The target is the putative bacterial septation protein SpoVG: MEITDVRVRKLTNTGKMRALVSVTLDDAFVVHDIKVIEGEKGLFIAMPSRKASDGIFRDIAHPINTETRNIMQKLILDSYIKSLDEPDDVVTSSKEAEKVEVLV

The starting nanobody, numbered sequentially along its chain, is: DVQLVESGGGVVQPGGSLRLSCVASGYSVEDMWFGWYRQAPGKEREKVAHIYLSGSTEYADSAKGRFTISRDESKNTVYLQMNSLRPEDTAAYYCRAISSLKLPIYWGQGTLVTVSS

Here is the predicted structure of the unmutated complex.
């Protein structure tokens, strides 16, 4: 399984949440609403989640092993850092800026 | 805080090679985004090369094919290997880092590279 695209939408005035991210796998499958969060020990990613009937949030998509999580996190954070070198009015990915995030 | 110390600059003839070093302290180089920048007299500072957490690299057009940025975790050091040097490469070279832990930008003090016969 290979991450083939990372698209980052920078956020402002949202507290610790710095960006929303979409990741494309094998040029064939996309995971939306991955979050870049600034925590006390630095940046990390959070997978998309949904509030269950018991009130607890559960991930709807996630890596199932540490190696995959670490690779995914590095690629997403790299794309986020690249976006900081761009003007704030540009939505960026590892490849491009665009408004496709409206579809997520 | 992160401290960055550049070294390896000097005087070299056209066509020669130099390897610049940027030794980091405070954080591991594997947790940082690095870049090399340069500033020639009378010019603005410009990007030369970047290396990312994933290990991917980017180069300015003027550096592609001649310069290589790399990381050595065992020495906590980032390198810029400069080959086929030209007089136009004469500049002060600066290491830049961004820590994944706190996101401030850190700069070194610079190392001078002079390419002349």

All structures and binding effects described here are computed predictions, and none has been measured.

## Variant 1: W33H

W33H, in the nanobody's CDR1, gives a predicted loss against the parent, the best design so far. The parent's tryptophan rests against the target's helical residues L77 and I81 and hydrogen-bonds to D78. With histidine, no reliable complex is predicted, which suggests that the smaller, more polar ring cannot cover this hydrophobic patch.

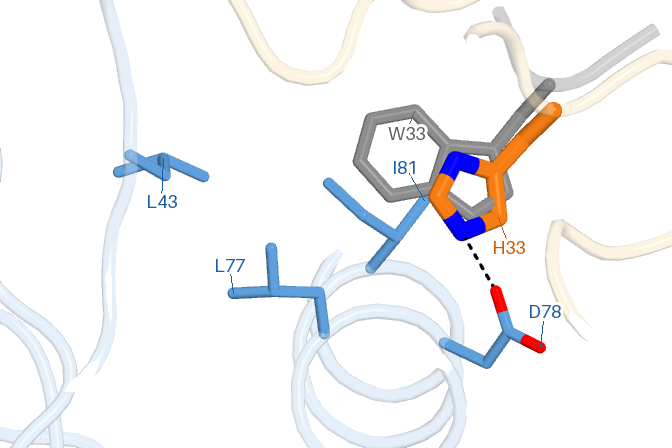
W33H beside target residues L43, L77, D78 and I81, with the old side chain gray, the new one orange and the target's residues blue. Dashes in these pictures mark polar contacts in a single prediction; only those that persist from model to model count as bonds in the text.

## Variant 2: S54P

With S54P in CDR2, the nanobody is less likely to bind, by the model. S54 hydrogen-bonds to target D78 through both its backbone and its hydroxyl. Proline has neither an amide hydrogen nor a hydroxyl to offer, a plausible reason why the variant cannot be placed on the target with confidence.

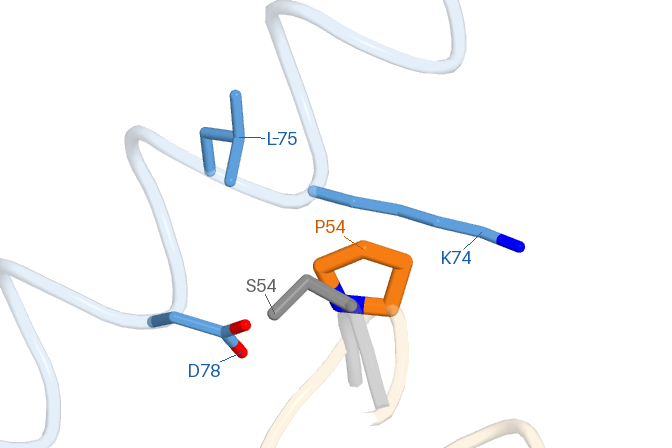
S54P laid onto the parent's pose, with target K74, L75 and D78.

## Variant 3: W33Y

Returning to CDR1, W33Y produces a predicted loss. Tyrosine is aromatic and can donate a hydrogen bond, yet the binding mode becomes uncertain. Taken with W33H, this suggests that the size and geometry of the indole are what let it reach target L77, I81 and D78 together.

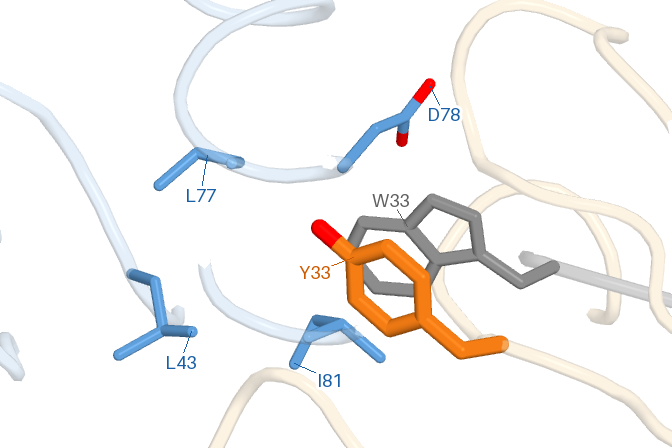
W33Y with target residues L43, L77, D78 and I81.

## Variant 4: Y52H

The CDR2 mutation Y52H makes binding less likely in the model. Y52 lies along the target helix against D78, I81 and K82, whereas the histidine variant has no well-defined position. The shorter side chain probably supplies too little surface to span these residues.

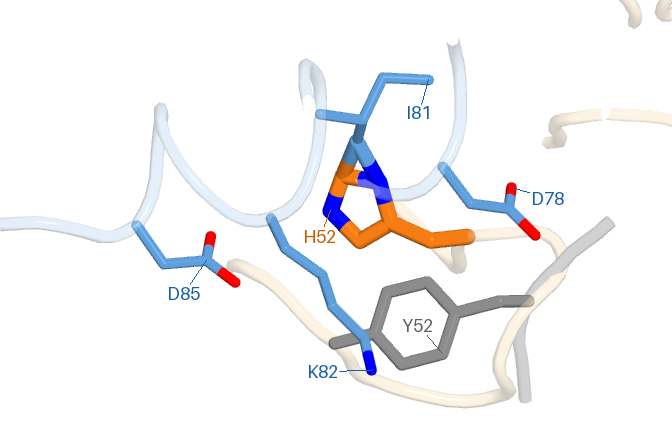
Y52H near target D78, I81, K82 and D85.

## Variant 5: S54F and L101Q

Pairing S54F in CDR2 with L101Q in CDR3 leads to a predicted loss, with no dependable bound structure. Phenylalanine puts a bulky ring where a hydroxyl bonds to target D78, while glutamine replaces a leucine that only grazes target K41 and G42. S54F is the likelier cause, although the pair does not isolate it.

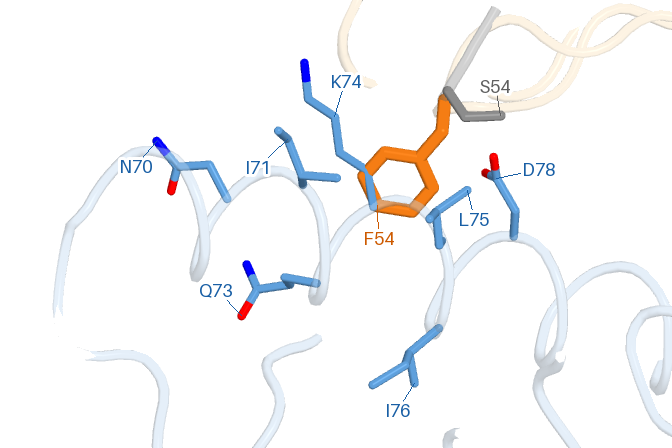
S54F superimposed on the parent's pose, among target residues including K74, L75 and D78.

## Variant 6: R96T and L103F

A variant carrying R96T and L103F, both in CDR3, is less likely to bind, by the model. Neither original residue touches the target consistently, and the variant's placement is uncertain, so the contacts do not explain the result.

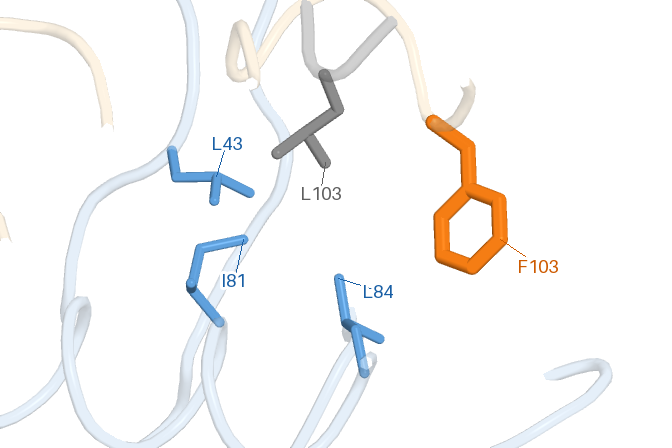
L103F laid onto the parent's pose, with target L43, I81 and L84.

## Variant 7: W33K and L53N

The model predicts a loss for W33K in CDR1 combined with L53N in CDR2. In the parent, W33 covers target L77 and I81, while L53 leans on K74 and L77 and bonds to D78 through its backbone. No convincing complex remains, perhaps because charged and polar side chains suit this packing poorly, though either mutation could be responsible.

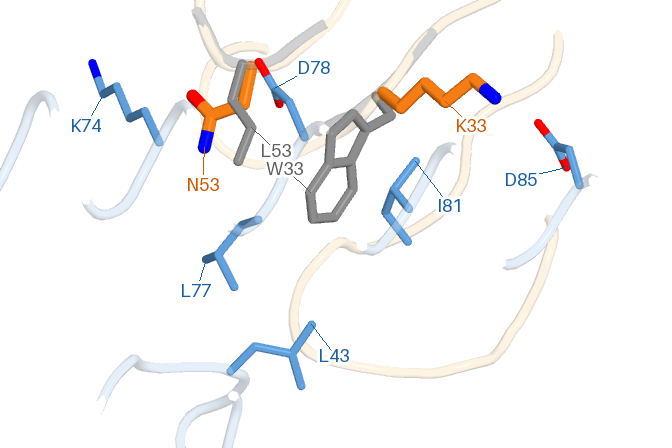
W33K and L53N overlaid on the parent's pose, near target residues including K74, L77, D78 and I81.

## Variant 8: L53R and L103I

L53R in CDR2 and L103I in CDR3 together bring a predicted loss and leave the binding mode unresolved. Arginine would put a positive charge beside target K74, where leucine offers nonpolar contact. Since the nanobody's L103 has no persistent partner, suspicion falls mainly on L53R.

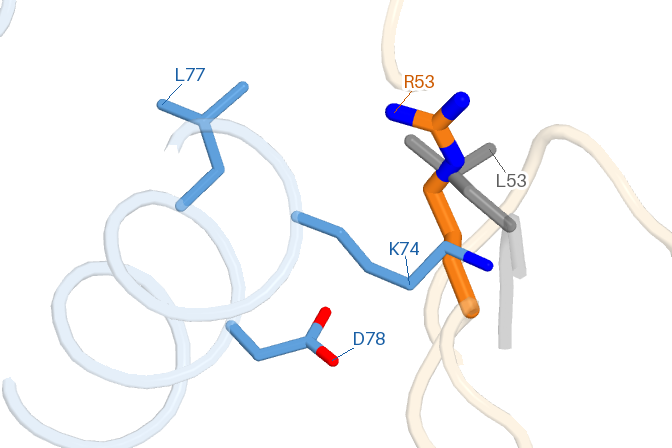
L53R beside target K74, L77 and D78.

## Variant 9: Y52I and L103K

With Y52I in CDR2 and L103K in CDR3, modelled binding becomes less likely, and no trustworthy pose emerges. Branched isoleucine may be unable to replace the flat ring that lies against target D78, I81 and K82. The added CDR3 charge could also contribute, although the leucine it replaces makes no lasting contact.

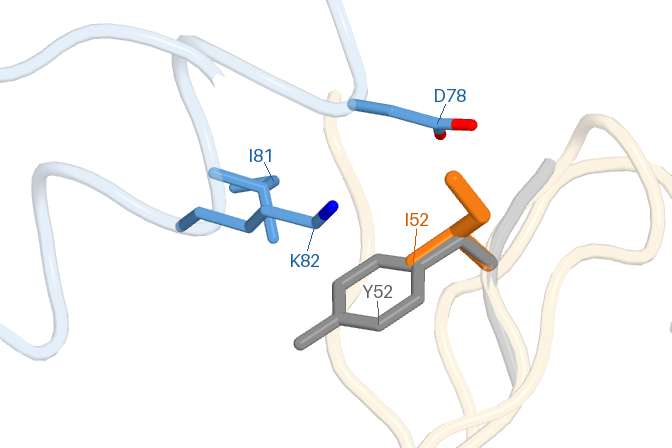
Y52I laid onto the parent's pose, with target D78, I81 and K82.

## Variant 10: D31N

D31N, in CDR1, yields a large predicted gain and becomes the new parent. Neither aspartate nor asparagine contacts the target consistently here, but the nanobody shifts and its I98 comes to rest on target I81. Removing a negative charge with little change in size may alter the loop's conformation or the wider electrostatics, so the effect appears indirect.

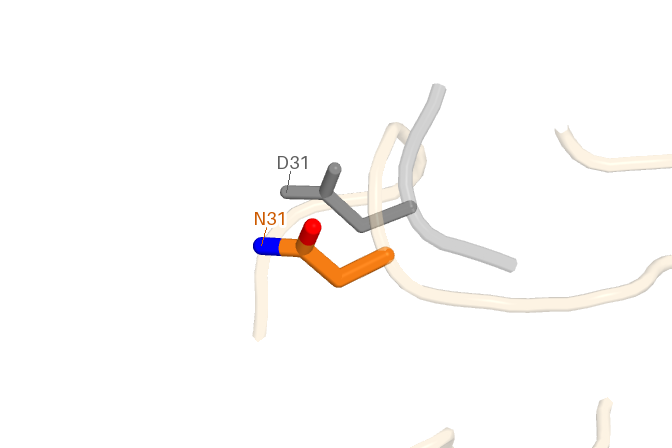
D31N, with no target residue close enough to be drawn.

## Variant 11: L101Y and I105V

Against the D31N parent, the CDR3 pair L101Y and I105V is a predicted loss. L101 now sits against target loop residues K41 and G42, and tyrosine retains only K41. Position 105 has no regular contact with either side chain. Reduced coverage of the loop may matter, but the two mutations cannot be separated here.

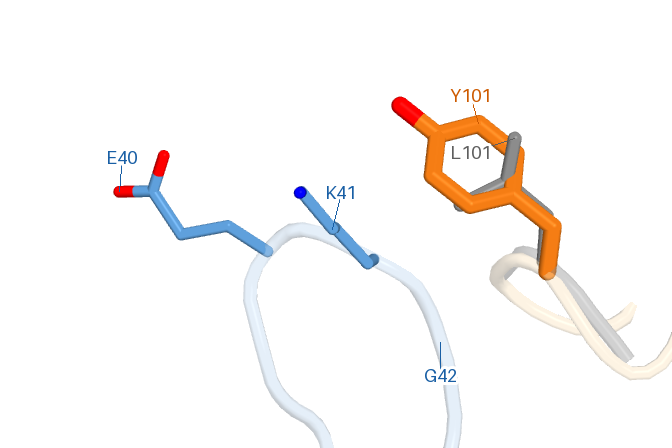
L101Y near target E40, K41 and G42, with the parent laid onto the new pose.

## Variant 12: L101Y and P104K

Combining L101Y with P104K, also in CDR3, makes the nanobody more likely to bind, by the model, and both mutations are carried forward. Y101 lies on target E40 and G42, where leucine meets K41 and G42, while position 104 has no stable partner before or after. The gain comes despite losing the nanobody's E58 salt bridge to target K82 and its I98 contact with I81. Since L101Y also appears in a losing pair, its effect may depend on context, and removing proline might let the loop seat the ring differently.

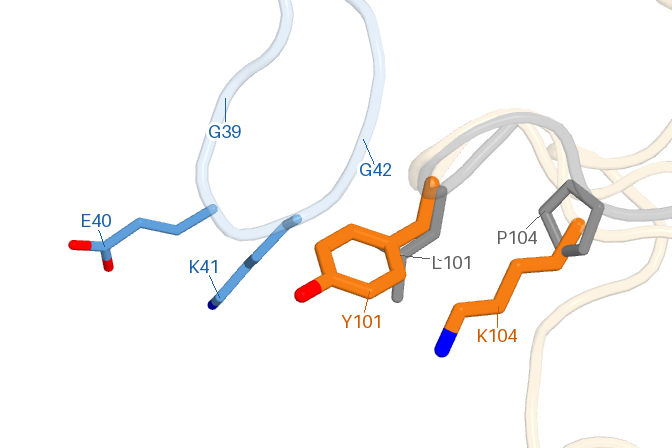
L101Y and P104K with target G39, E40, K41 and G42.

## Variant 13: I105V

On its own, I105V leaves predicted binding essentially unchanged and is not retained. The CDR3 isoleucine has no sustained contact, and valine merely brushes the target's E101. In this parent, trimming a methyl group at the periphery seems to matter little.

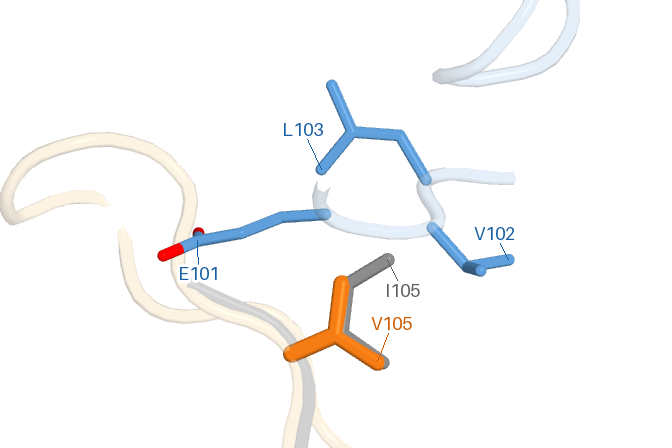
I105V near the target's E101, V102 and L103, with the parent laid onto the new pose.

## Variant 14: E30S and S100T

E30S in CDR1 with S100T in CDR3 gives a predicted gain, and both enter the parent. Position 30 remains without a consistent partner, and T100 preserves serine's backbone-to-backbone hydrogen bond with target strand residue L43. These unchanged contacts do not explain the gain. Threonine's preference for an extended backbone could help, as could the removal of another negative charge from CDR1.

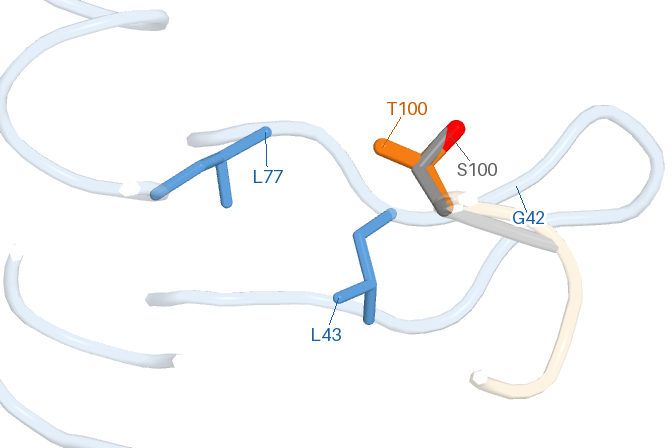
S100T beside target G42, L43 and L77, with the parent laid onto the new pose.

## Variant 15: Y101Q

By the model, Y101Q in CDR3 is less likely to bind than the parent, which keeps its tyrosine. Packing against target E40 and G42 gives way to glancing contact with E38, E40, K41 and G42. The nanobody's I98 and L103 settle on target I81 and L43, respectively, without making up the difference. A flat ring probably fits this glycine-containing loop better than a flexible amide does.

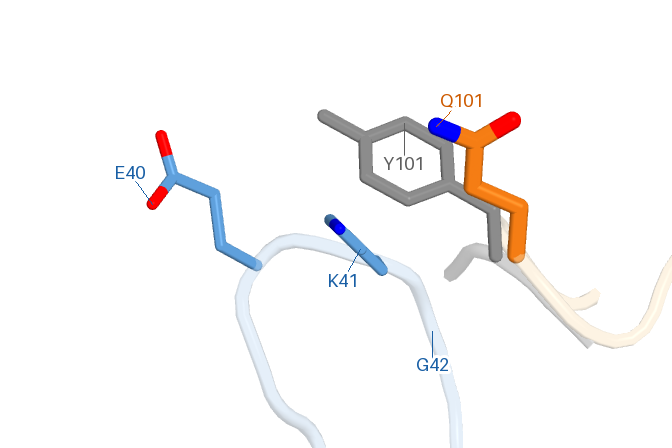
Y101Q against target E40, K41 and G42.

## Variant 16: Y52N and I105Y

Y52N in CDR2 together with I105Y in CDR3 causes a large predicted loss, and neither is kept. The ring that lies against target D78, I81 and K82 is gone, and the complex can no longer be modelled reliably. This agrees with the other replacements of Y52, although added bulk at position 105, which has no regular contact in the parent, may share the blame.

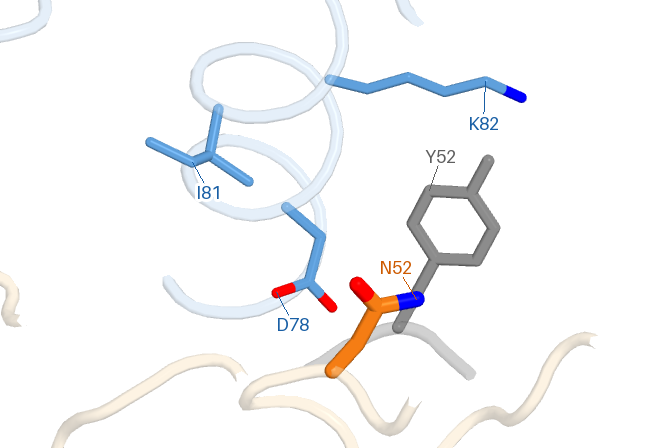
Y52N beside target D78, I81 and K82.

## The resulting design and the target's preferences

The best design is variant 14, which carries E30S, D31N, S100T, L101Y and P104K. It represents a large predicted gain over the start, and its interface is modelled with confidence.

Its sequence is: DVQLVESGGGVVQPGGSLRLSCVASGYSVSNMWFGWYRQAPGKEREKVAHIYLSGSTEYADSAKGRFTISRDESKNTVYLQMNSLRPEDTAAYYCRAISTYKLKIYWGQGTLVTVSS

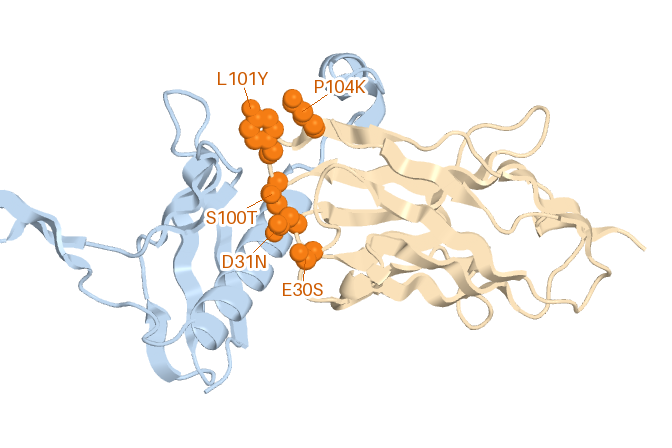
The final complex, with the target pale blue, the nanobody pale orange and the side chains that differ from the start as orange spheres.

The predictions favor a binder that covers the target helix from K74 to K82 with large aromatic and aliphatic side chains while supplying hydrogen bonds to D78. In the nanobody, this means tryptophan at 33, tyrosine at 52, leucine at 53 and a small hydroxyl residue with a free backbone amide at 54. Smaller rings at 33 or 52 and proline at 54 are disfavored on their own. Polar or charged residues at 53 and bulk at 54 also look unsuitable, though that evidence comes from paired mutations.

At the target's loop and adjoining strand, the favored design bonds the backbone of its T100 to target L43 and lays Y101 on E40 and G42. That tyrosine is preferred to glutamine, but its advantage over leucine is seen only alongside P104K. The nanobody's Y27 also hydrogen-bonds to the backbone of target K41, and its L103 rests on target I81. Beyond the direct contacts, the predictions favor a less acidic CDR1, most clearly through asparagine at 31, with the residues that grip the helix left intact.